A nanobody against an acyl carrier protein from Rothia

A phenylalanine stands out from a helix of this Rothia acyl carrier protein, in a mostly hydrophobic site bordered by aspartates. The binder was a 126-residue nanobody. Every complex described here was modeled, and every binding outcome is a prediction rather than a measurement.

Target sequence: MSLDQLKELLASYLPQGSQDLDPFSSIFDAGLDSMGAFLLLDDLAAAGYQIEFTDFVAHPTLQFLREATA

Starting nanobody: QVQLQESGGGLVQAGGSLRLSCAASGGTAIILALAWFRQAPGKAREFAAGIEVSDGSTDYEDSVKGRFTISRDNAKNTMYLQMNSLKPEDTAVYYCAAMALYYDDDDDRERYSIYWGKGTQVTVSS

Modelled complex:
């Protein structure tokens, strides 16, 4: 998935949206809470991308998600 | 290290009810959220219901909304899923999940982790 597709997916889970989200910064620091993380990974699984939750919480960035969904 | 154990699964007829329990134990981790995921045969594991520990807010997958109710008992460190009006499409293995924050002494910082139970089978016959 592209950064734009991932940002669109993330927008509803972040208090200030996803437009200014740095690809290498923690999405948790941008305001993703634990429920949002569960729902984000569920959305990605529904799209056909099976990402290990432990891998995401260890590397909670757009860069990781872009690589994991390539 | 949080350990999660599910119970309450079984066989039930369509229209019936079950109550699942998830007991959390062990470790110094602070549990931030608890959820139920389910995996039907031949399908990916999917979110069913979740509860945020800090404010008690809940979220439900659309197909279970109004039929399933998640709750938590802080005193017993146990999460529940009340499943009413069960349908054959609810047949799945139900997994308890916990997102937690623990302090890593080696790195002198807090880390997010996720823990899974082993699952409990729910079978709904028509």

Numbering runs sequentially along each chain, not by an antibody scheme. At the start, that phenylalanine, target Phe38, lay against the binder's Ala35, Phe37, Phe47, Ala97, Met99 and Ile114. Each variant carried one binder edit and was compared with the running best, initially the starting nanobody.

1. The first edit was Met99→Gln in CDR3, where the methionine packed against target Ser34, Ala37 and Phe38. The variant ranked far lower and was dropped. It could not be placed reliably on the target. Glutamine has a similar reach, but its polar amide probably suited this largely nonpolar patch poorly.

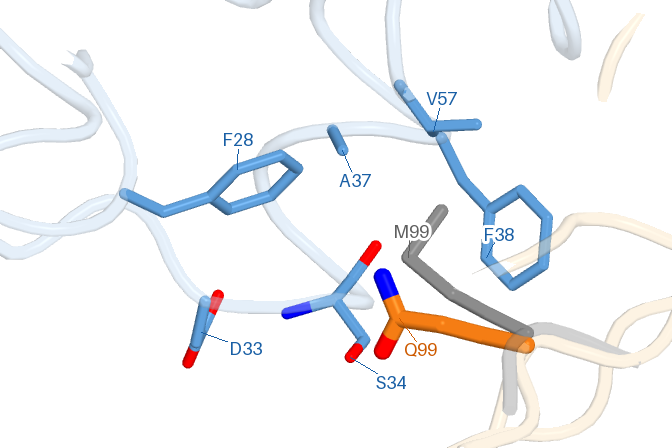
Met99→Gln overlaid on the earlier pose near target Ser34, Ala37 and Phe38, with the old side chain gray, the new one orange and target residues blue. In every panel, a dashed line is a polar contact in that particular model; the text goes by what most predictions agree on, which may be fewer bonds.

2. Tyr112→Phe removed the hydroxyl from a CDR3 ring that rested on target Phe28 and Val57. Computed binding went down sharply, and the tyrosine stayed. No dependable complex emerged. A polar group on this ring may matter, although the tyrosine had shown no hydrogen bond to the target.

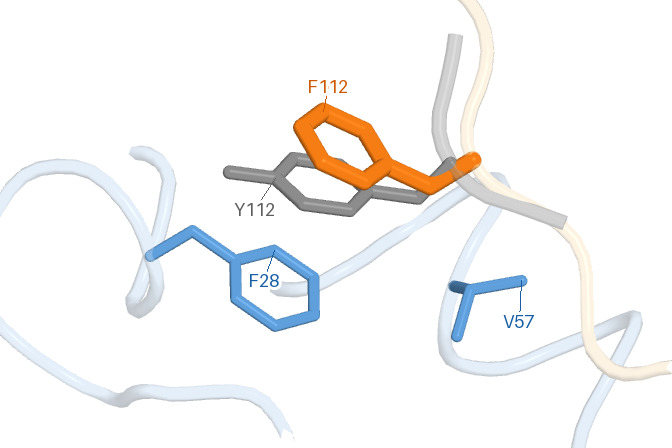
Tyr112→Phe overlaid on the earlier pose, beside target Phe28 and Val57.

3. Ser113→Leu changed the next CDR3 residue, which had no consistent contact with the target. This variant ranked higher and became the running best. The leucine made no lasting contact either, so the interface did not explain the gain; an effect on the loop's shape was one possibility.

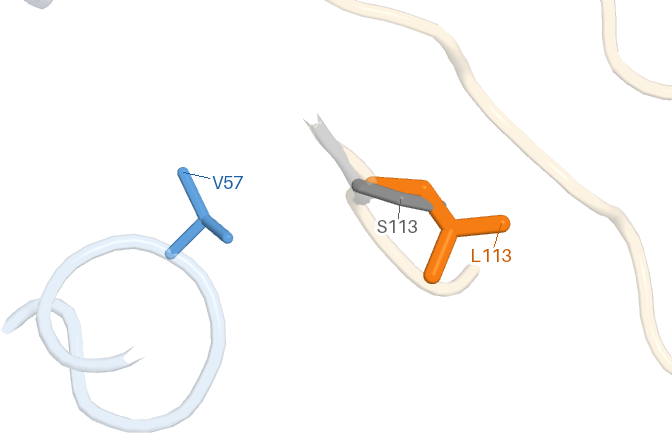
Ser113→Leu, with target Val57.

4. Ala35→Trp put a large ring system in CDR1, where a methyl group had met target Phe38. The edit was predicted to be strongly deleterious and was discarded. The modeling settled on no trustworthy pose. Most likely the indole filled space that Phe38 needed.

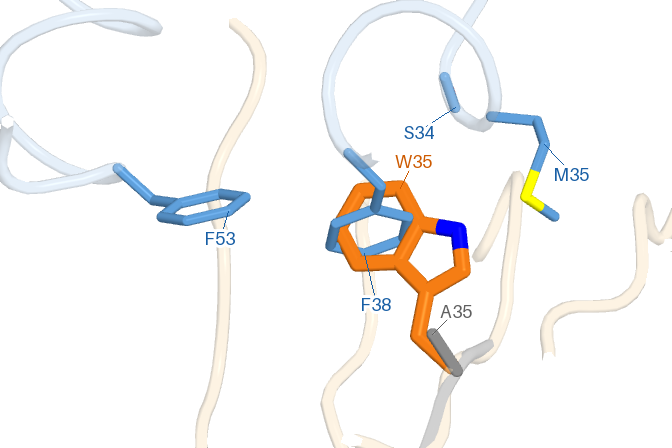
Ala35→Trp overlaid on the earlier pose, near target Ser34, Met35, Phe38 and Phe53.

5. In CDR2, Ile51→Phe replaced a residue that only grazed target Met35. The variant ranked lower, so isoleucine was retained. The ring came no more into contact with Met35, while binder Ile114 traded target Phe38 for Val57. The added bulk may have shifted the fit indirectly.

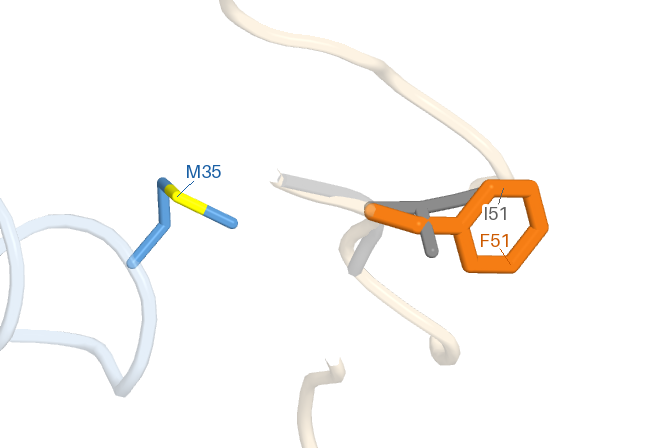
Ile51→Phe, beside target Met35.

6. Tyr112→His set a smaller ring in place of the one lying on target Phe28 and Val57. Computed binding went up, and the edit joined Leu113 in the running best. Histidine kept both contacts, though binder Ala33 no longer packed against target Ser34. Together with the phenylalanine result, this suggested a preference for a ring with some polarity, but no new hydrogen bond confirmed it.

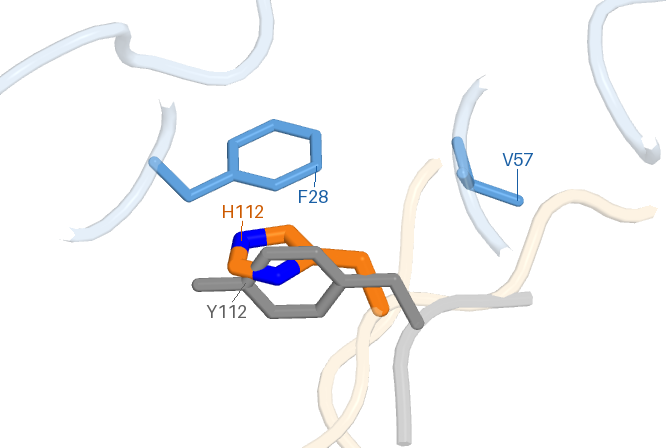
Tyr112→His, beside target Phe28 and Val57.

7. Ala33→Gly removed a CDR1 methyl group that by now just brushed target Ser34 and Phe38. Predicted to be beneficial, the edit was carried forward with His112 and Leu113. Glycine stayed equally marginal, but binder Glu52 gained packing against target Asp33 and a hydrogen bond to Ser34. Binder Met99 picked up target Phe28 while losing Phe38 and Val57. The extra room or backbone freedom probably let these neighbors settle differently.

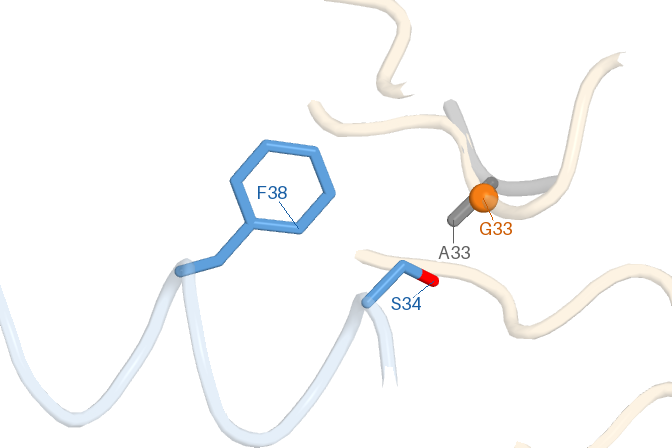
Ala33→Gly, near target Ser34 and Phe38.

8. Ala29→Asp added a negative charge at a CDR1 position with no persistent target contact. The edit was predicted to be neutral and was not adopted. The aspartate also stayed clear of the target, which presumably left its charge little to act on.

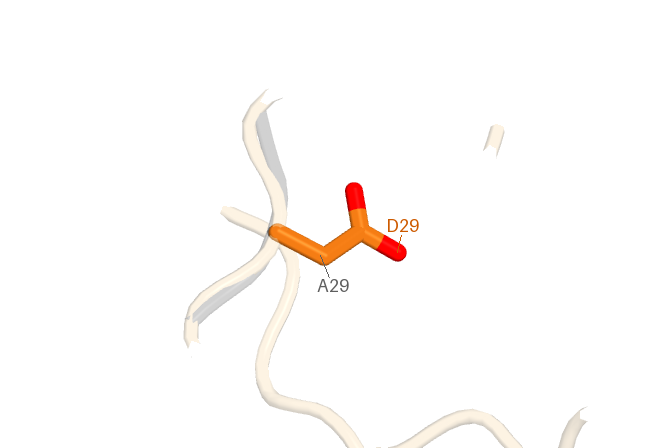
Ala29→Asp, with no target residue close enough to be drawn.

9. Glu52→Thr shortened a CDR2 side chain and removed its charge. The glutamate lay against the like-charged target Asp33 and hydrogen-bonded to Ser34 and the backbone of Met35. The variant ranked much lower and was set aside. Threonine made only glancing contact with Ser34 and Met35, and both hydrogen bonds vanished. Binder Phe37 also lost target Phe53, and binder Ile114 lost Phe38 and Thr54. The glutamate's reach and hydrogen bonds apparently outweighed any repulsion from Asp33.

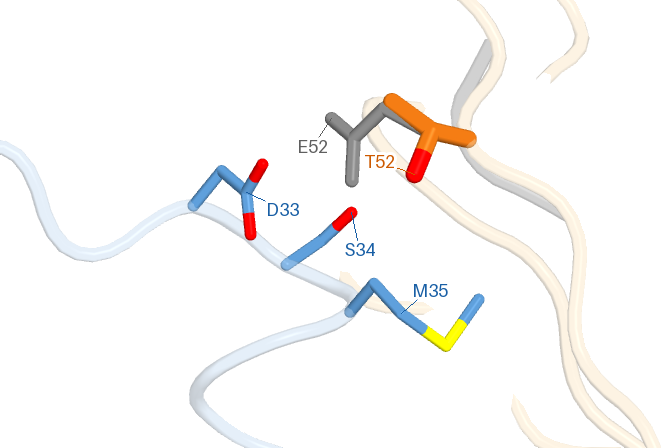
Glu52→Thr, near target Asp33, Ser34 and Met35.

10. Ala35→Pro introduced a compact ring where the alanine touched target Phe38. Computed binding hardly moved, and the running best stood. Proline contacted both Met35 and Phe38 of the target. Around it, binder Glu52 gained packing on Ser34, Asp59 moved from Met35 to Leu39, Met99 exchanged Ala37 for Phe38, and Phe47 lost Phe38. Proline seemed small enough to fit, with gains and losses roughly canceling.

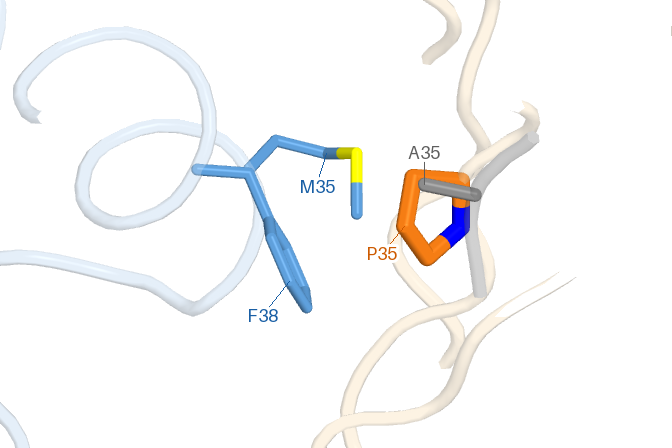
Ala35→Pro, beside target Met35 and Phe38.

11. Ala35→Tyr placed a phenol at the same point of contact with target Phe38. A steep fall in computed binding ruled it out. The variant had no well-defined binding mode. Aromatic rings often pair well, but there was probably no room for another here.

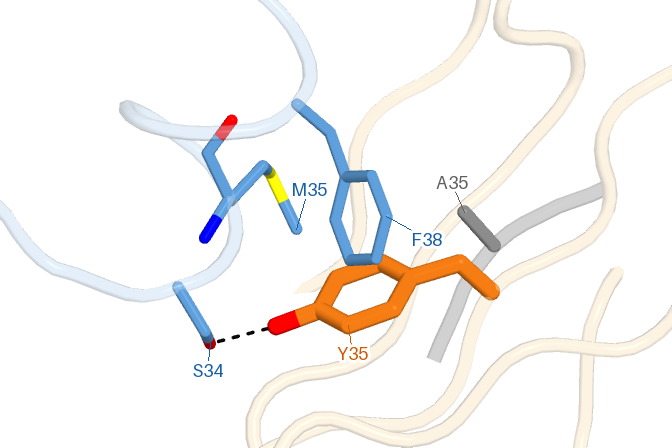
Ala35→Tyr overlaid on the earlier pose, near target Ser34, Met35 and Phe38.

12. Gly50→Met added a long side chain in CDR2, where the glycine lay at the fringe of target Met35. This variant ranked far lower and was rejected. Its placement on the target was uncertain. The absence of a side chain may have been what allowed Met35 to approach.

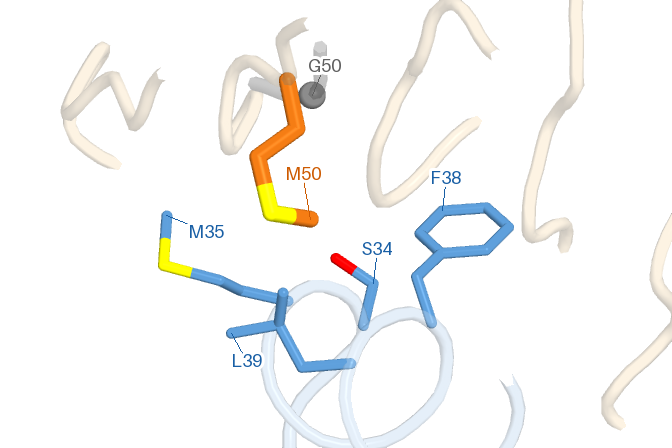
Gly50→Met overlaid on the earlier pose, near target Ser34, Met35, Phe38 and Leu39.

13. Ala35→Trp was next made in the background containing Gly33 and His112, with the alanine still against target Phe38. It was predicted to be severely deleterious here too, and alanine remained. Again no reliable pose was found. Trimming nearby binder residue 33 had evidently not made room for an indole.

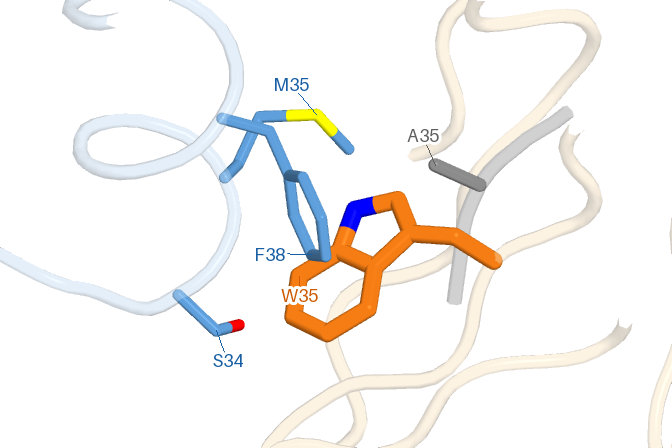
Ala35→Trp overlaid on the earlier pose, beside target Ser34, Met35 and Phe38.

14. Met99→Gln was made in that same background, where the methionine packed against target Phe28, Ser34 and Ala37. Computed binding went down a long way, so methionine was kept. This time a pose could be read: glutamine retained only Ser34, and binder Ile114 gave up target Phe38 and Thr54 for Val57. Losing the two nonpolar partners supported the inference that this position needs a hydrophobic side chain.

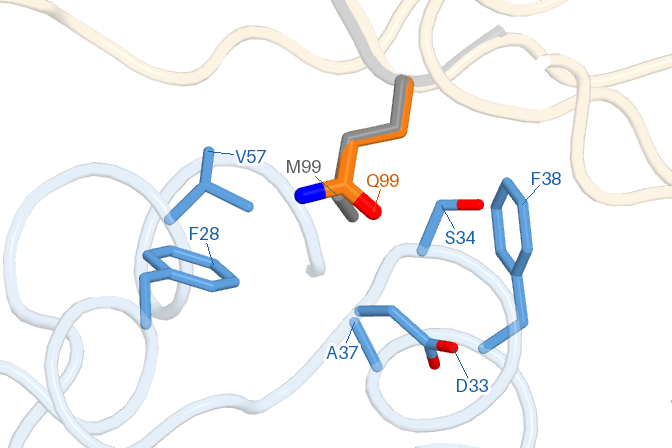
Met99→Gln, near target Phe28, Ser34, Ala37 and Phe38.

15. Leu32→Phe enlarged a CDR1 residue whose backbone hydrogen-bonded to target Ser34. The variant ranked far below the running best and went no further. Phenylalanine packed against Ser34 and binder Met99 regained target Phe38, but the hydrogen bond was gone. Accommodating the ring may have pulled the backbone out of position.

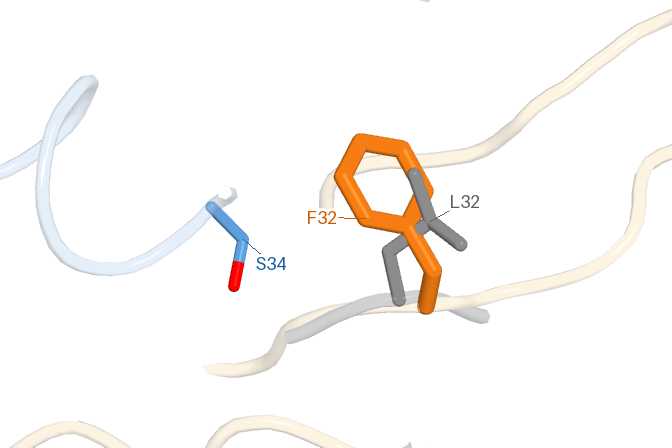
Leu32→Phe, beside target Ser34.

16. Ala35→Arg exchanged the methyl against target Phe38 for a long, positively charged side chain. The edit was predicted to be highly deleterious and was not kept. No convincing complex formed in the modeling. Size was the likeliest problem, as with tryptophan and tyrosine, and burying a charge could have added to it.

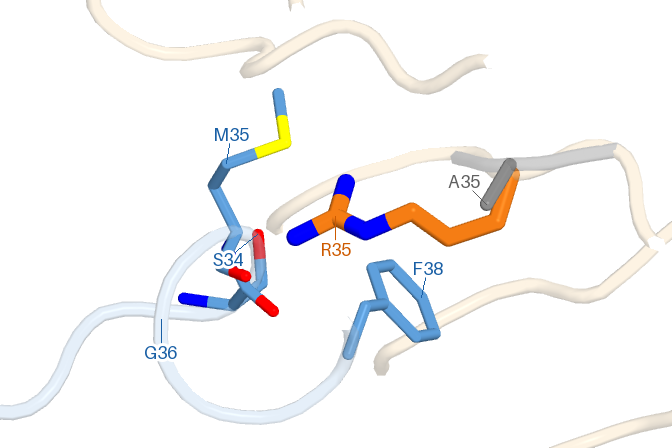
Ala35→Arg overlaid on the earlier pose, near target Ser34, Met35, Gly36 and Phe38.

17. Leu34→Tyr altered a CDR1 residue with only a slight touch on target Phe38. The variant ranked about level with the running best, which was left unchanged. Tyrosine was just as peripheral, although binder Met99 recovered its Phe38 contact. This side chain probably pointed away from the interface.

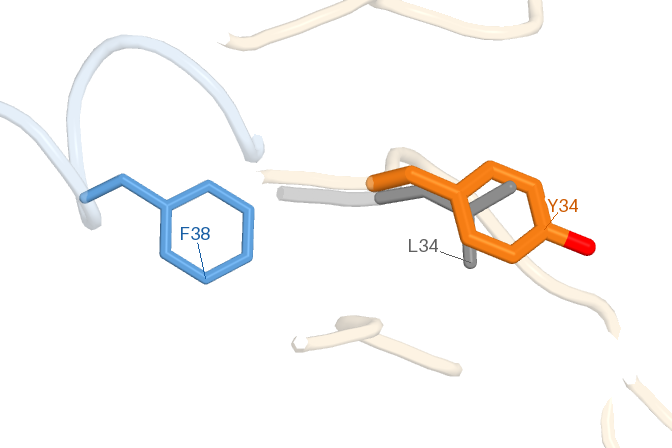
Leu34→Tyr, near target Phe38.

The overall best was variant 7, carrying Ala33→Gly, Tyr112→His and Ser113→Leu. It ranked far higher than the starting nanobody, and its interface was predicted with confidence.

Final nanobody: QVQLQESGGGLVQAGGSLRLSCAASGGTAIILGLAWFRQAPGKAREFAAGIEVSDGSTDYEDSVKGRFTISRDNAKNTMYLQMNSLKPEDTAVYYCAAMALYYDDDDDRERHLIYWGKGTQVTVSS

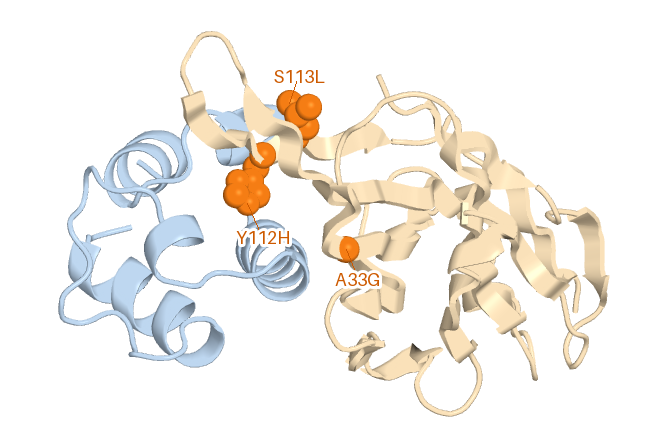
The whole final complex, with the target pale blue, the binder pale orange and side chains that differ from the start as orange spheres.

The predictions favored a binder that left room for target Phe38 and lined that space with nonpolar residues: Ala35, Phe37, Phe47, Ala97 and Ile114. Binder Phe37, Ile114 and Trp116 also covered target Phe53, while Phe47 spanned Met35 and Leu39 and made a backbone hydrogen bond to Asp42. Of this lining only position 35 was varied, and it called for something as small as alanine or proline. Glycine was preferred at binder positions 33 and 50, hydrophobic methionine at 99, and histidine at 112, against target Phe28 and Val57. Leucine at 113 helped without a visible target contact.

Around target Ser34, the predictions favored keeping the hydrogen bonds from the binder's Glu52 and Leu32 backbone, even with a like charge nearby. The binder edits to avoid were bulky side chains at 35 and 50, phenylalanine at 32, 51 or 112, a polar amide at 99, and shortening Glu52 to threonine.